Reshaping a minibinder for a ubiquitin-like protein from the birch family

The target, a ubiquitin-like domain-containing protein from Betulaceae: MAITIRRLGYPFKLKIPVVAKIVDIKIQLEKMIGLSPNKMDLTYNEEVLRDELTVLDYQITPATTLIAYHKILIWIKADPVHLCSLLVRDVTVGQVKEILRAEFGLDVENKRLQFPRGHNLIDRCYLSAYRVDEESELYLV

The starting binder, 84 residues long: MRGIEARLRSPDEADILFPLAGGRRGRITLRRVIRPDLEGRPRILFIATTRDISPADFATVEEVAKAIARRLSEHHIHLRYLPQ

Here is the predicted structure of the unmutated complex.
């Protein structure tokens, strides 16, 4: 069946088997936009679709439009004893801190993220506002 | 990162050996664990630990840890330096 995927407002049409896994859709989309499947979230109604599930599991039809988001790999350094890798969409600074607390068990209360070192980031602001990109190093101080 | 060697210790644990200055070898022990994410979904986290690393070697250890993380890029990695 043919489905529509939007990225950065641009529609892409893909022909997929009705039994396709979400990862199979990402593999086809990679050929069109150059993003590897592990650097991509596909969403429907703001739900991130799981790679191992199928088009049928999510009841995706030809009328369905999915949204593709790019993810970046960033580094968080909490000197001198911690280096964390995160694979994230363009989220807020506060959301990064919450990931560090919840998934990594780091103490983030009363701490600030910096990028570059010495330049405090504001929790409500998006990473893109600070030009955080692939392989950026942030500091939790 | 030339000279990097992986030695499996168990299904969920491996030692990553790599050269340091002066003919020495560093070791990162990589352990696979499953942790809930913010939404309670199971997610793989790799915990990487190293010990007995002098400050002069931190940059090399960091570069090795980043190389590991890039290879495992679908997963989060937490590197911890144990005290000397």
């Amino acid at each position: 069946m043919a489905i529509t995927i939007r990225r950065l407002g641009y529609p892409f049409k893909l022909k997929i088997p009705v039994v396709a896994k979400i990862v199979d859709i990402k593999i086809q989309l990679e050929k069109m936009i150059g993003l590897s499947p592990n650097k991509m979230d596909l969403t429907y109604n703001e739900e991130v679709l799981r790679d191992e599930l199928t088009v049928l599991d999510y009841q995706i039809t030809p009328a369905t439009t999915l949204i593709a988001y790019h993810k970046i790999l960033i580094w968080i350094k909490a000197d001198p004893v911690h280096l964390c890798s995160l694979l994230v969409r363009d989220v807020t600074v506060g959301q990064v801190k919450e990931i560090l607390r919840a998934e990594f068990g780091l103490d983030v209360e009363n701490k600030r993220l910096q990028f570059p070192r010495g330049h405090n980031l504001i929790d409500r602001c998006y990473l893109s506002a600070y030009r955080v990109d692939e392989e950026s190093e942030l500091y939790l101080v | 990162m030339r000279g990097i060697e992986a030695r499996l210790r168990s299904p969920d644990e491996a030692d990553i050996l790599f050269p340091l200055a002066g003919g020495r070898r560093g070791r990162i022990t990589l352990r696979r664990v499953i942790r809930p994410d913010l939404e309670g979904r199971p997610r793989i986290l790799f915990i990487a630990t190293t010990r007995d690393i002098s400050p002069a070697d931190f940059a090399t250890v960091e570069e090795v840890a980043k190389a590991i993380a890039r290879r495992l890029s679908e997963h989060h990695i937490h590197l911890r330096y144990l005290p000397q």

The site centres on an exposed target strand, His82 to Leu87, which pairs with the binder's last strand. On one side, the target's Trp75, Lys77, Glu135 and Glu137 face the binder's helix. On the other, a target helix presents Glu98, Glu103 and Phe104. All structures and binding effects here are computed, not measured, and may be mistaken.

Trial 1. The binder takes phenylalanine in place of Lys66, asparagine in place of Arg70 and glutamine in place of Tyr81. It ranks far worse than the start, and the model cannot place it reliably. Lys66 and Arg70 had lain against the target's Trp75 while forming salt bridges with its Glu137 and Glu135, respectively. Neutral replacements cannot keep those bridges, though losing the tyrosine's contact with target Val81 may also matter.

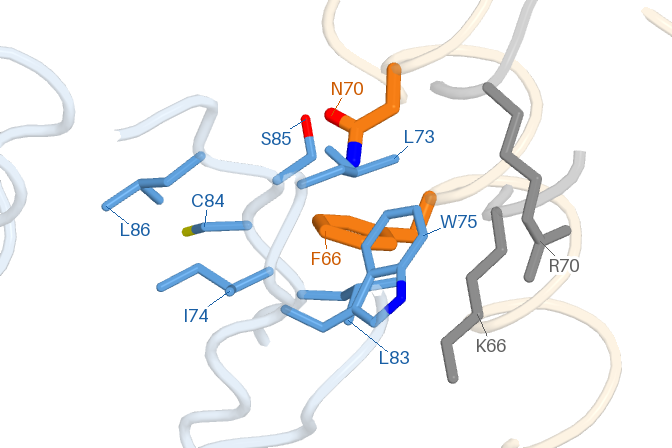
Binder Lys66 to phenylalanine and Arg70 to asparagine, overlaid on the earlier pose near target Trp75 and Leu83, with old side chains gray, new ones orange and target residues blue. The close-ups each come from a single predicted structure, whose polar contacts are dashed; the discussion ignores those that don't recur across predictions.

Trial 2. Lysine in place of Phe58 and valine in place of Glu74 are predicted to weaken binding. Lys58 gains a hydrogen bond to the backbone of target Pro80, and Val74, like the glutamate, only grazes the target. These contacts do not explain the decline.

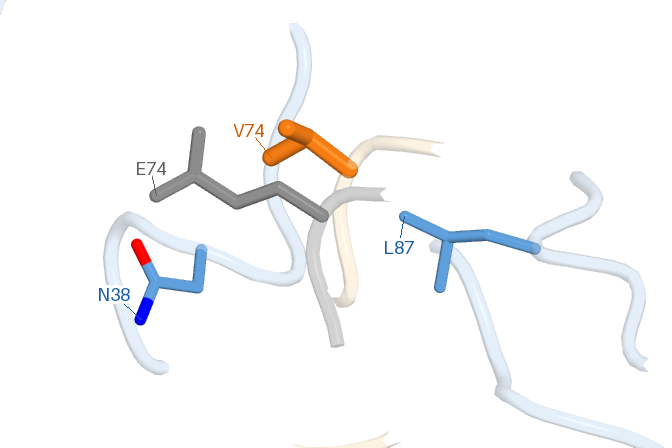
Binder Glu74 to valine, beside target Asn38 and Leu87.

Trial 3. With aspartate in place of Glu62, lysine in place of Arg70 and isoleucine in place of Glu74, the binder ranks far worse and has no dependable pose. The first two preserve charge, but shorter side chains might reach their partners, target Lys77 and Glu135, less easily. Lysine also lacks arginine's flat end for lying against the target's Trp75. No single cause can be separated out.

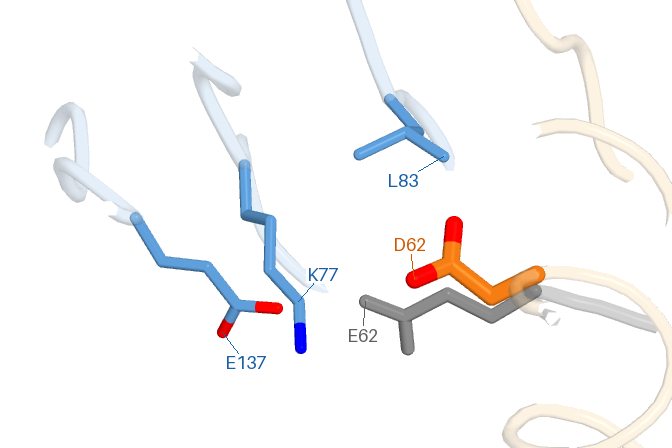
Binder Glu62 to aspartate, overlaid on the earlier pose near target Lys77, Leu83 and Glu137.

Trial 4. Arginine goes in place of Asp37, glutamine in place of Ala65, tyrosine in place of Glu74 and asparagine in place of His76. The variant underperforms in silico. His76 had touched the target's Leu86 and Phe104 and hydrogen-bonded to its Glu103 and Leu87 backbone, whereas asparagine merely brushes Leu87. The pose moves, and new contacts from Gln65 to target His82 and from Tyr74 to target Asn38 apparently fail to compensate.

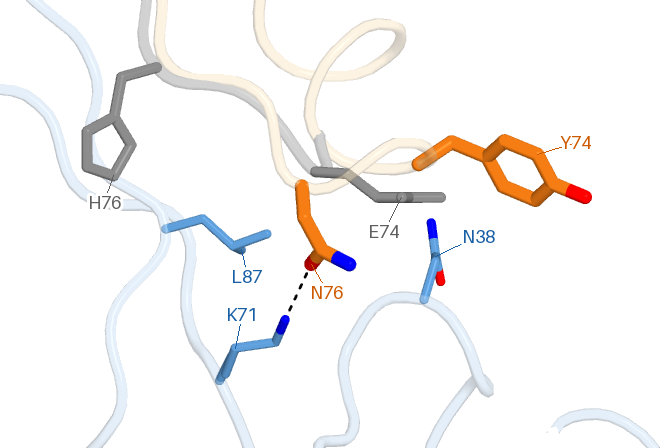
Binder His76 to asparagine and Glu74 to tyrosine near target Asn38, Lys71 and Leu87, with the old binder overlaid on the new pose.

Trial 5. Isoleucine in place of both Lys66 and Glu74 makes the binder much less likely to bind, by the model, and no convincing complex emerges. Isoleucine cannot reproduce the lysine's salt bridge to target Glu137. Glu74 has little contact to lose, but two β-branched residues could also unsettle the binder's helix.

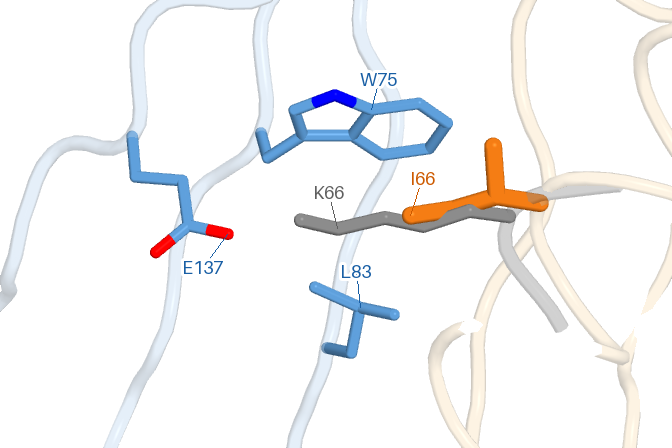
Binder Lys66 to isoleucine, overlaid on the earlier pose near target Trp75, Leu83 and Glu137.

Trial 6. Tyrosine in place of Leu79 and glutamine in place of Arg80 are predicted to strengthen binding. The paired strands slip by two residues, so binder position 79 makes backbone hydrogen bonds with target Ser85 instead of Leu83. Where Arg80 simply rested against target His82, Gln80 hydrogen-bonds to it and to the backbone of target Phe104. The binder's His78 inherits the spot beside target Glu103 from His76, and its Phe58 reaches target Val81. The new alignment plausibly explains the gain, and this pair of replacements becomes the running best.

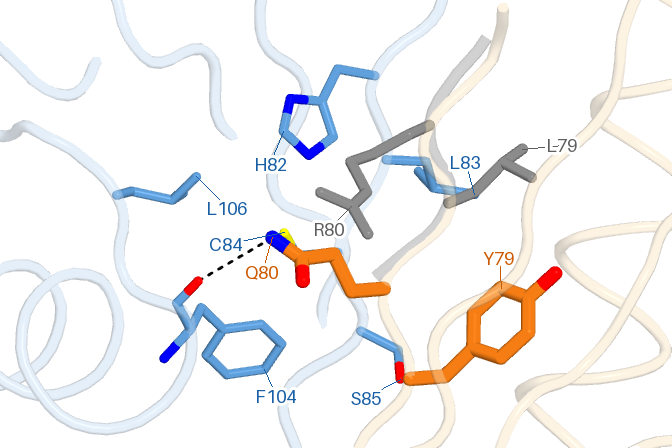
Binder Arg80 to glutamine and Leu79 to tyrosine near target His82, Ser85 and Phe104, with the old binder overlaid on the new pose.

Trial 7. The running best receives valine in place of Leu38, leucine in place of Phe58 and of Lys66, and threonine in place of Leu82. Predicted binding is sharply reduced, with no trustworthy pose. The salt bridge to target Glu137 is again sacrificed. Smaller side chains may also loosen the fit of Leu38 against target Glu98 and Ile99, Phe58 against target Val81, and Leu82 against target His82.

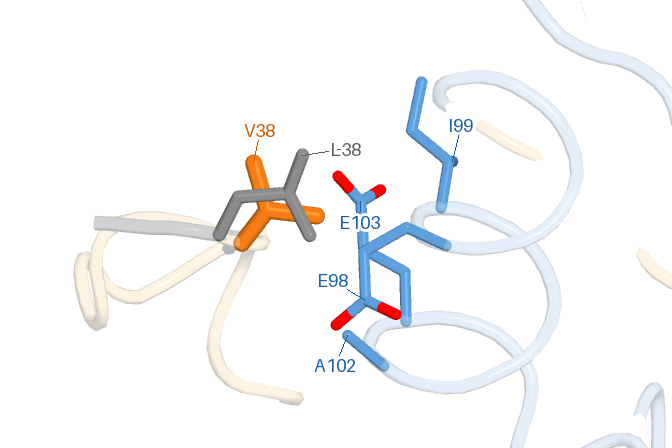
Binder Leu38 to valine, beside target Glu98, Ile99, Ala102 and Glu103.

Trial 8. Aspartate in place of Glu62, arginine in place of His78 and leucine in place of Tyr79 together rank worse. Asp62 keeps the salt bridge to target Lys77, but the strand slides back to its original alignment. Leu79 pairs with target Leu83, Arg78 sits by target His82, and the binder's Ser73 regains an earlier hydrogen bond to target Asn38. That reversal probably accounts for the loss.

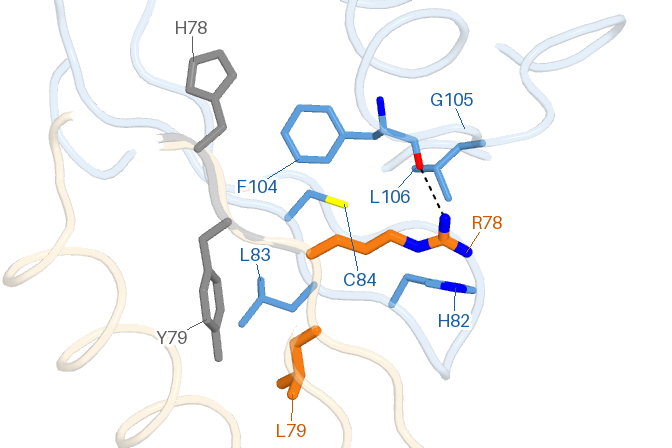
Binder His78 to arginine and Tyr79 to leucine near target His82, Leu83 and Phe104, with the old binder overlaid on the new pose.

Trial 9. Alanine in place of Ser73, again with arginine in place of His78 and leucine in place of Tyr79, outperforms the running best in silico. This time Leu79 stays paired with target Ser85, so the newer alignment does not require tyrosine. Arg78 turns the histidine's hydrogen bond with target Glu103 into a salt bridge, while the binder's Arg43 loses its own bridge there. Ala73 touches target Leu73 as serine did, but cannot hydrogen-bond to target Asn38, which may disfavor the old alignment. That is uncertain, since trial 8 also differs at position 62. All three replacements carry forward.

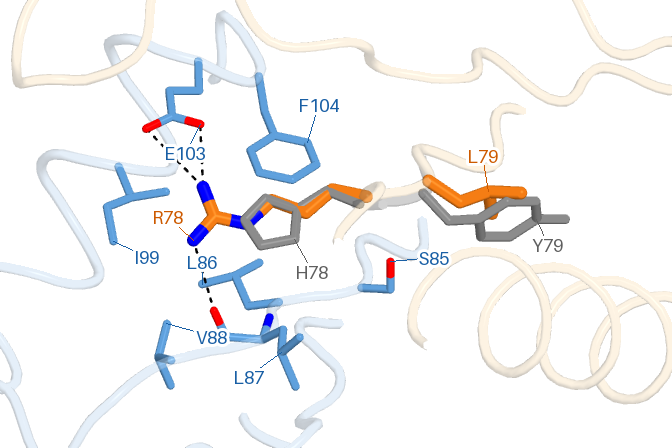
Binder His78 to arginine and Tyr79 to leucine, near target Ser85, Leu87, Glu103 and Phe104.

Trial 10. With aspartate in place of Glu62 and leucine in place of Ala65, predicted binding is essentially unchanged. Leu65 makes fuller contact with target Leu83, but the binder's Lys66 loses touch with that residue, suggesting a trade. Asp62 holds the bridge to target Lys77 while lying near the like-charged target Glu137. Neither replacement is kept.

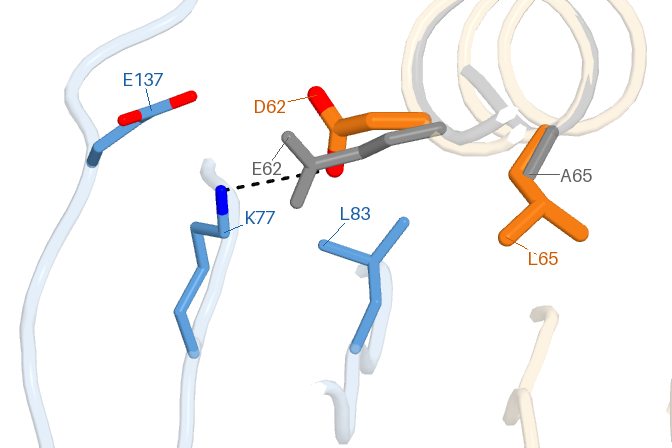
Binder Glu62 to aspartate and Ala65 to leucine, near target Lys77, Leu83 and Glu137.

Trial 11. Isoleucine comes in place of Ala65, glutamate in place of Gln80, and aspartate in place of both Ala69 and Tyr81. The design ranks far worse, and its placement is unreliable. Ala69 had nestled against target Trp75 and Tyr81 against target Leu83, both likely poor settings for a charge. Glutamate also lacks the amide hydrogens that let glutamine donate a hydrogen bond.

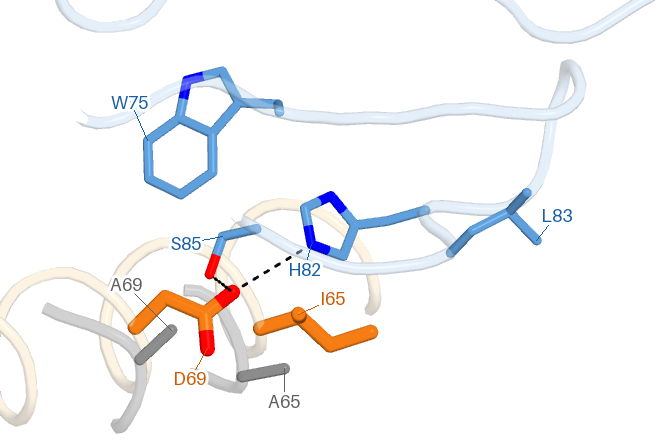
Binder Ala69 to aspartate and Ala65 to isoleucine, near target Trp75, His82, Leu83 and Ser85.

Trial 12. Phenylalanine in place of Leu17, alanine in place of Gly22 and aspartate in place of Glu62 leave the ranking about level. Binder positions 17 and 22 make no lasting contact with the target before or after, and Asp62 still pairs with target Lys77. The running best stands.

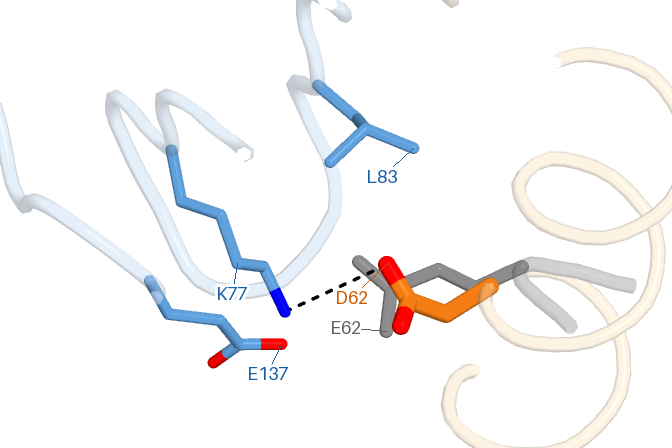
Binder Glu62 to aspartate, near target Lys77, Leu83 and Glu137.

Trial 13. The binder gets aspartate in place of Leu38, glutamine in place of Arg41, isoleucine in place of Phe58 and phenylalanine in place of Arg78. It is less likely to bind, by the model. Phe78 lies against target Leu86, Leu87 and Phe104 but gives up the bridge to target Glu103, which the binder's Arg43 resumes. Asp38 loses the leucine's contacts with target Glu98 and Ile99, and Ile58 no longer reaches target Val81. That lost packing may contribute as much as the change at 78.

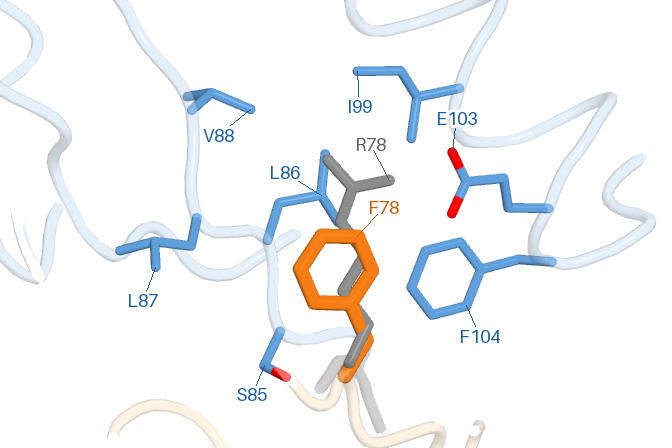
Binder Arg78 to phenylalanine, near target Leu86, Leu87, Glu103 and Phe104.

Trial 14. Alanine in place of Arg2, aspartate in place of Glu62 and arginine in place of Glu63 perform about the same in silico and are not retained. Binder positions 2 and 63 stay clear of the target, and the bridge to target Lys77 survives. Either acid seems to serve at 62, which points toward the other replacements in trials 3 and 8.

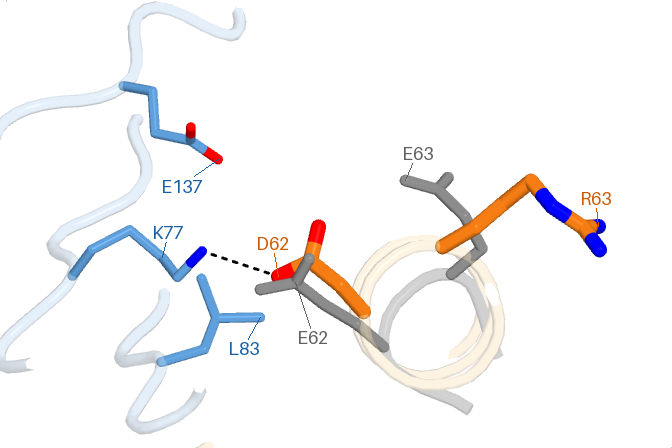
Binder Glu62 to aspartate and Glu63 to arginine, with target Lys77, Leu83 and Glu137.

Trial 15. Glutamate in place of Arg70 and of Tyr81, with alanine in place of Glu74, is predicted to weaken binding greatly. The model settles on no credible arrangement. Reversing the charge at binder position 70 would set an acid against target Glu135, and Glu81 would bring a charge to the nonpolar target Leu83. Either could be responsible.

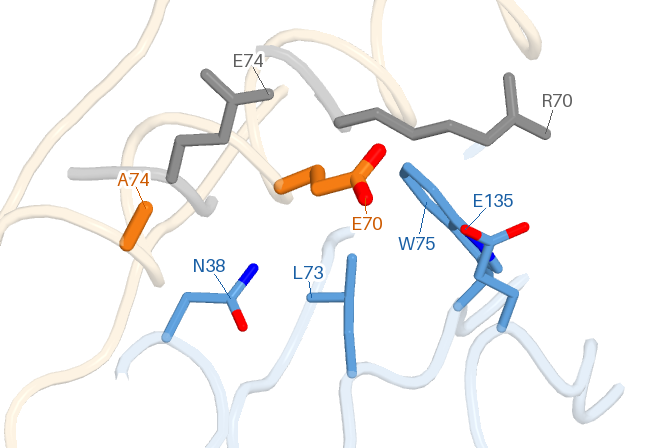
Binder Arg70 to glutamate and Glu74 to alanine, near target Asn38, Leu73, Trp75 and Glu135.

Trial 16. Lysine in place of Asp37, arginine in place of Ala73, isoleucine in place of Arg78 and proline in place of Leu79 rank far worse, leaving the pose uncertain. Proline has no backbone NH, so it cannot maintain the full pairing with target Ser85. Ile78 also cannot bridge to target Glu103, and Arg73 may crowd target Leu73.

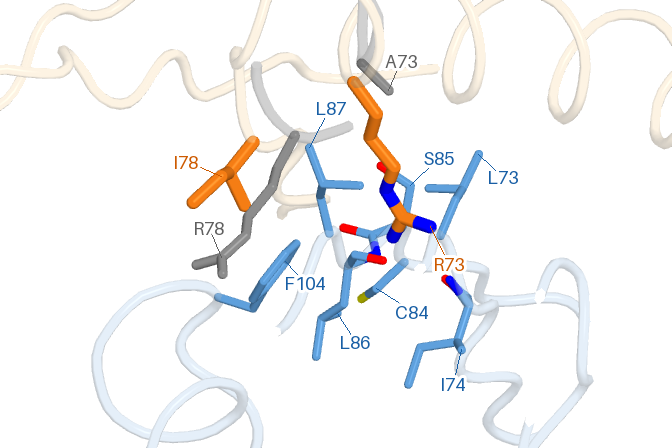
Binder Arg78 to isoleucine and Ala73 to arginine, overlaid on the earlier pose near target Leu73, Leu87 and Phe104.

Trial 17. With tryptophan in place of Glu62, methionine in place of Ala73 and glutamine in place of His76, the binder underperforms by a wide margin in silico. Trp62 leans on target Lys77 and Leu83 but forms no salt bridge. Met73 extends to target Leu87, while Gln76 loses the histidine's hydrogen bond to target Lys71. Added bulk appears to be a poor substitute for these polar contacts.

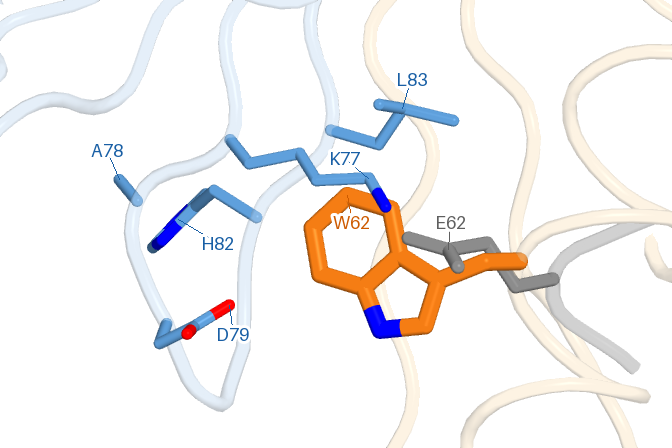
Binder Glu62 to tryptophan, near target Lys77, His82 and Leu83.

Trial 18. Threonine goes in place of Ile34, tyrosine in place of Leu45, valine in place of Ile47 and leucine in place of Ala65. Predicted binding is improved, and all four are kept. Tyr45 preserves the leucine's contact with target Phe104 and adds a hydrogen bond to the backbone of target Glu103, a residue that the binder's Leu38 now also engages. Leu65 rests on target Leu83, and binder positions 34 and 47 remain off the interface. Since Leu65 brought no net gain in trial 10, Tyr45 is a plausible contributor, though it is never tested alone.

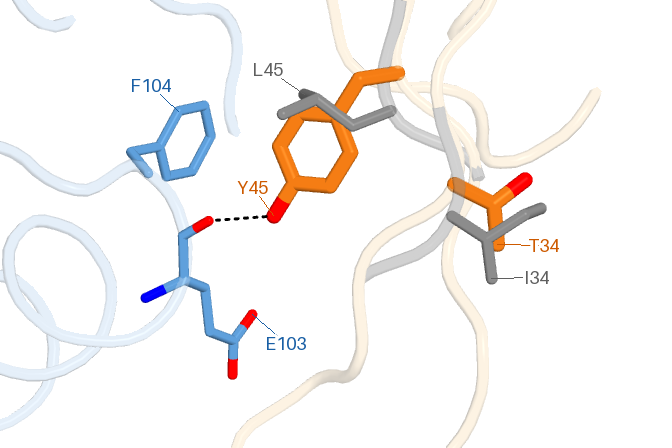
Binder Leu45 to tyrosine and Ile34 to threonine, with target Glu103 and Phe104.

The design from trial 18 is the overall best: MRGIEARLRSPDEADILFPLAGGRRGRITLRRVTRPDLEGRPRIYFVATTRDISPADFATVEEVLKAIARRLAEHHIRLQYLPQ

It ranks far better than the start and has a confidently modelled interface. It carries Thr34, Tyr45, Val47, Leu65, Ala73, Arg78 and Gln80, with position 79 back to leucine.

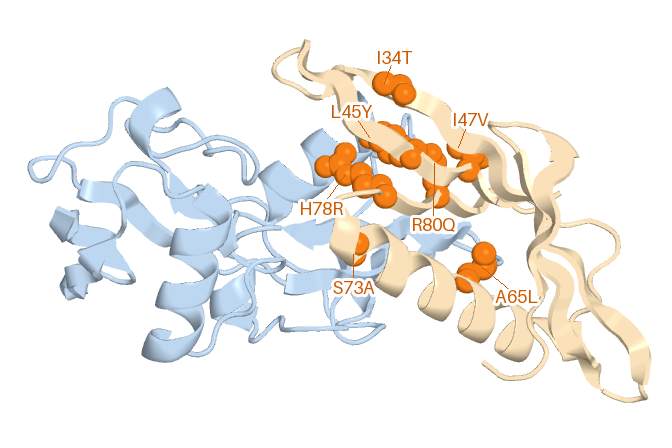
The final complex, with the target pale blue, the binder pale orange and side chains that differ from the start as orange spheres.

The predictions favor a binder whose strand pairs positions 79 and 81 with the target's Ser85 and Leu83. Around target Glu103 and Phe104, they favor side chains that combine packing with polar bonds: arginine at binder position 78, glutamine at 80 and tyrosine at 45. Leu38, Phe58 and Tyr81 supply the binder's surrounding nonpolar contacts.

Along the binder's helix, the predictions favor long, positive side chains, Lys66 and Arg70, that cross target Trp75 to reach target Glu137 and Glu135. They also favor an acid at 62 for target Lys77 and small residues at 69 and 73, while 65 accepts alanine or leucine.

The model argues against removing those charges, placing acids at binder positions 38, 69 or 81, and putting proline in the paired strand. Every variant that replaces the binder's Glu74 also ranks worse, despite its slight contact. Because replacements always come in groups, these preferences remain inferences about the individual positions.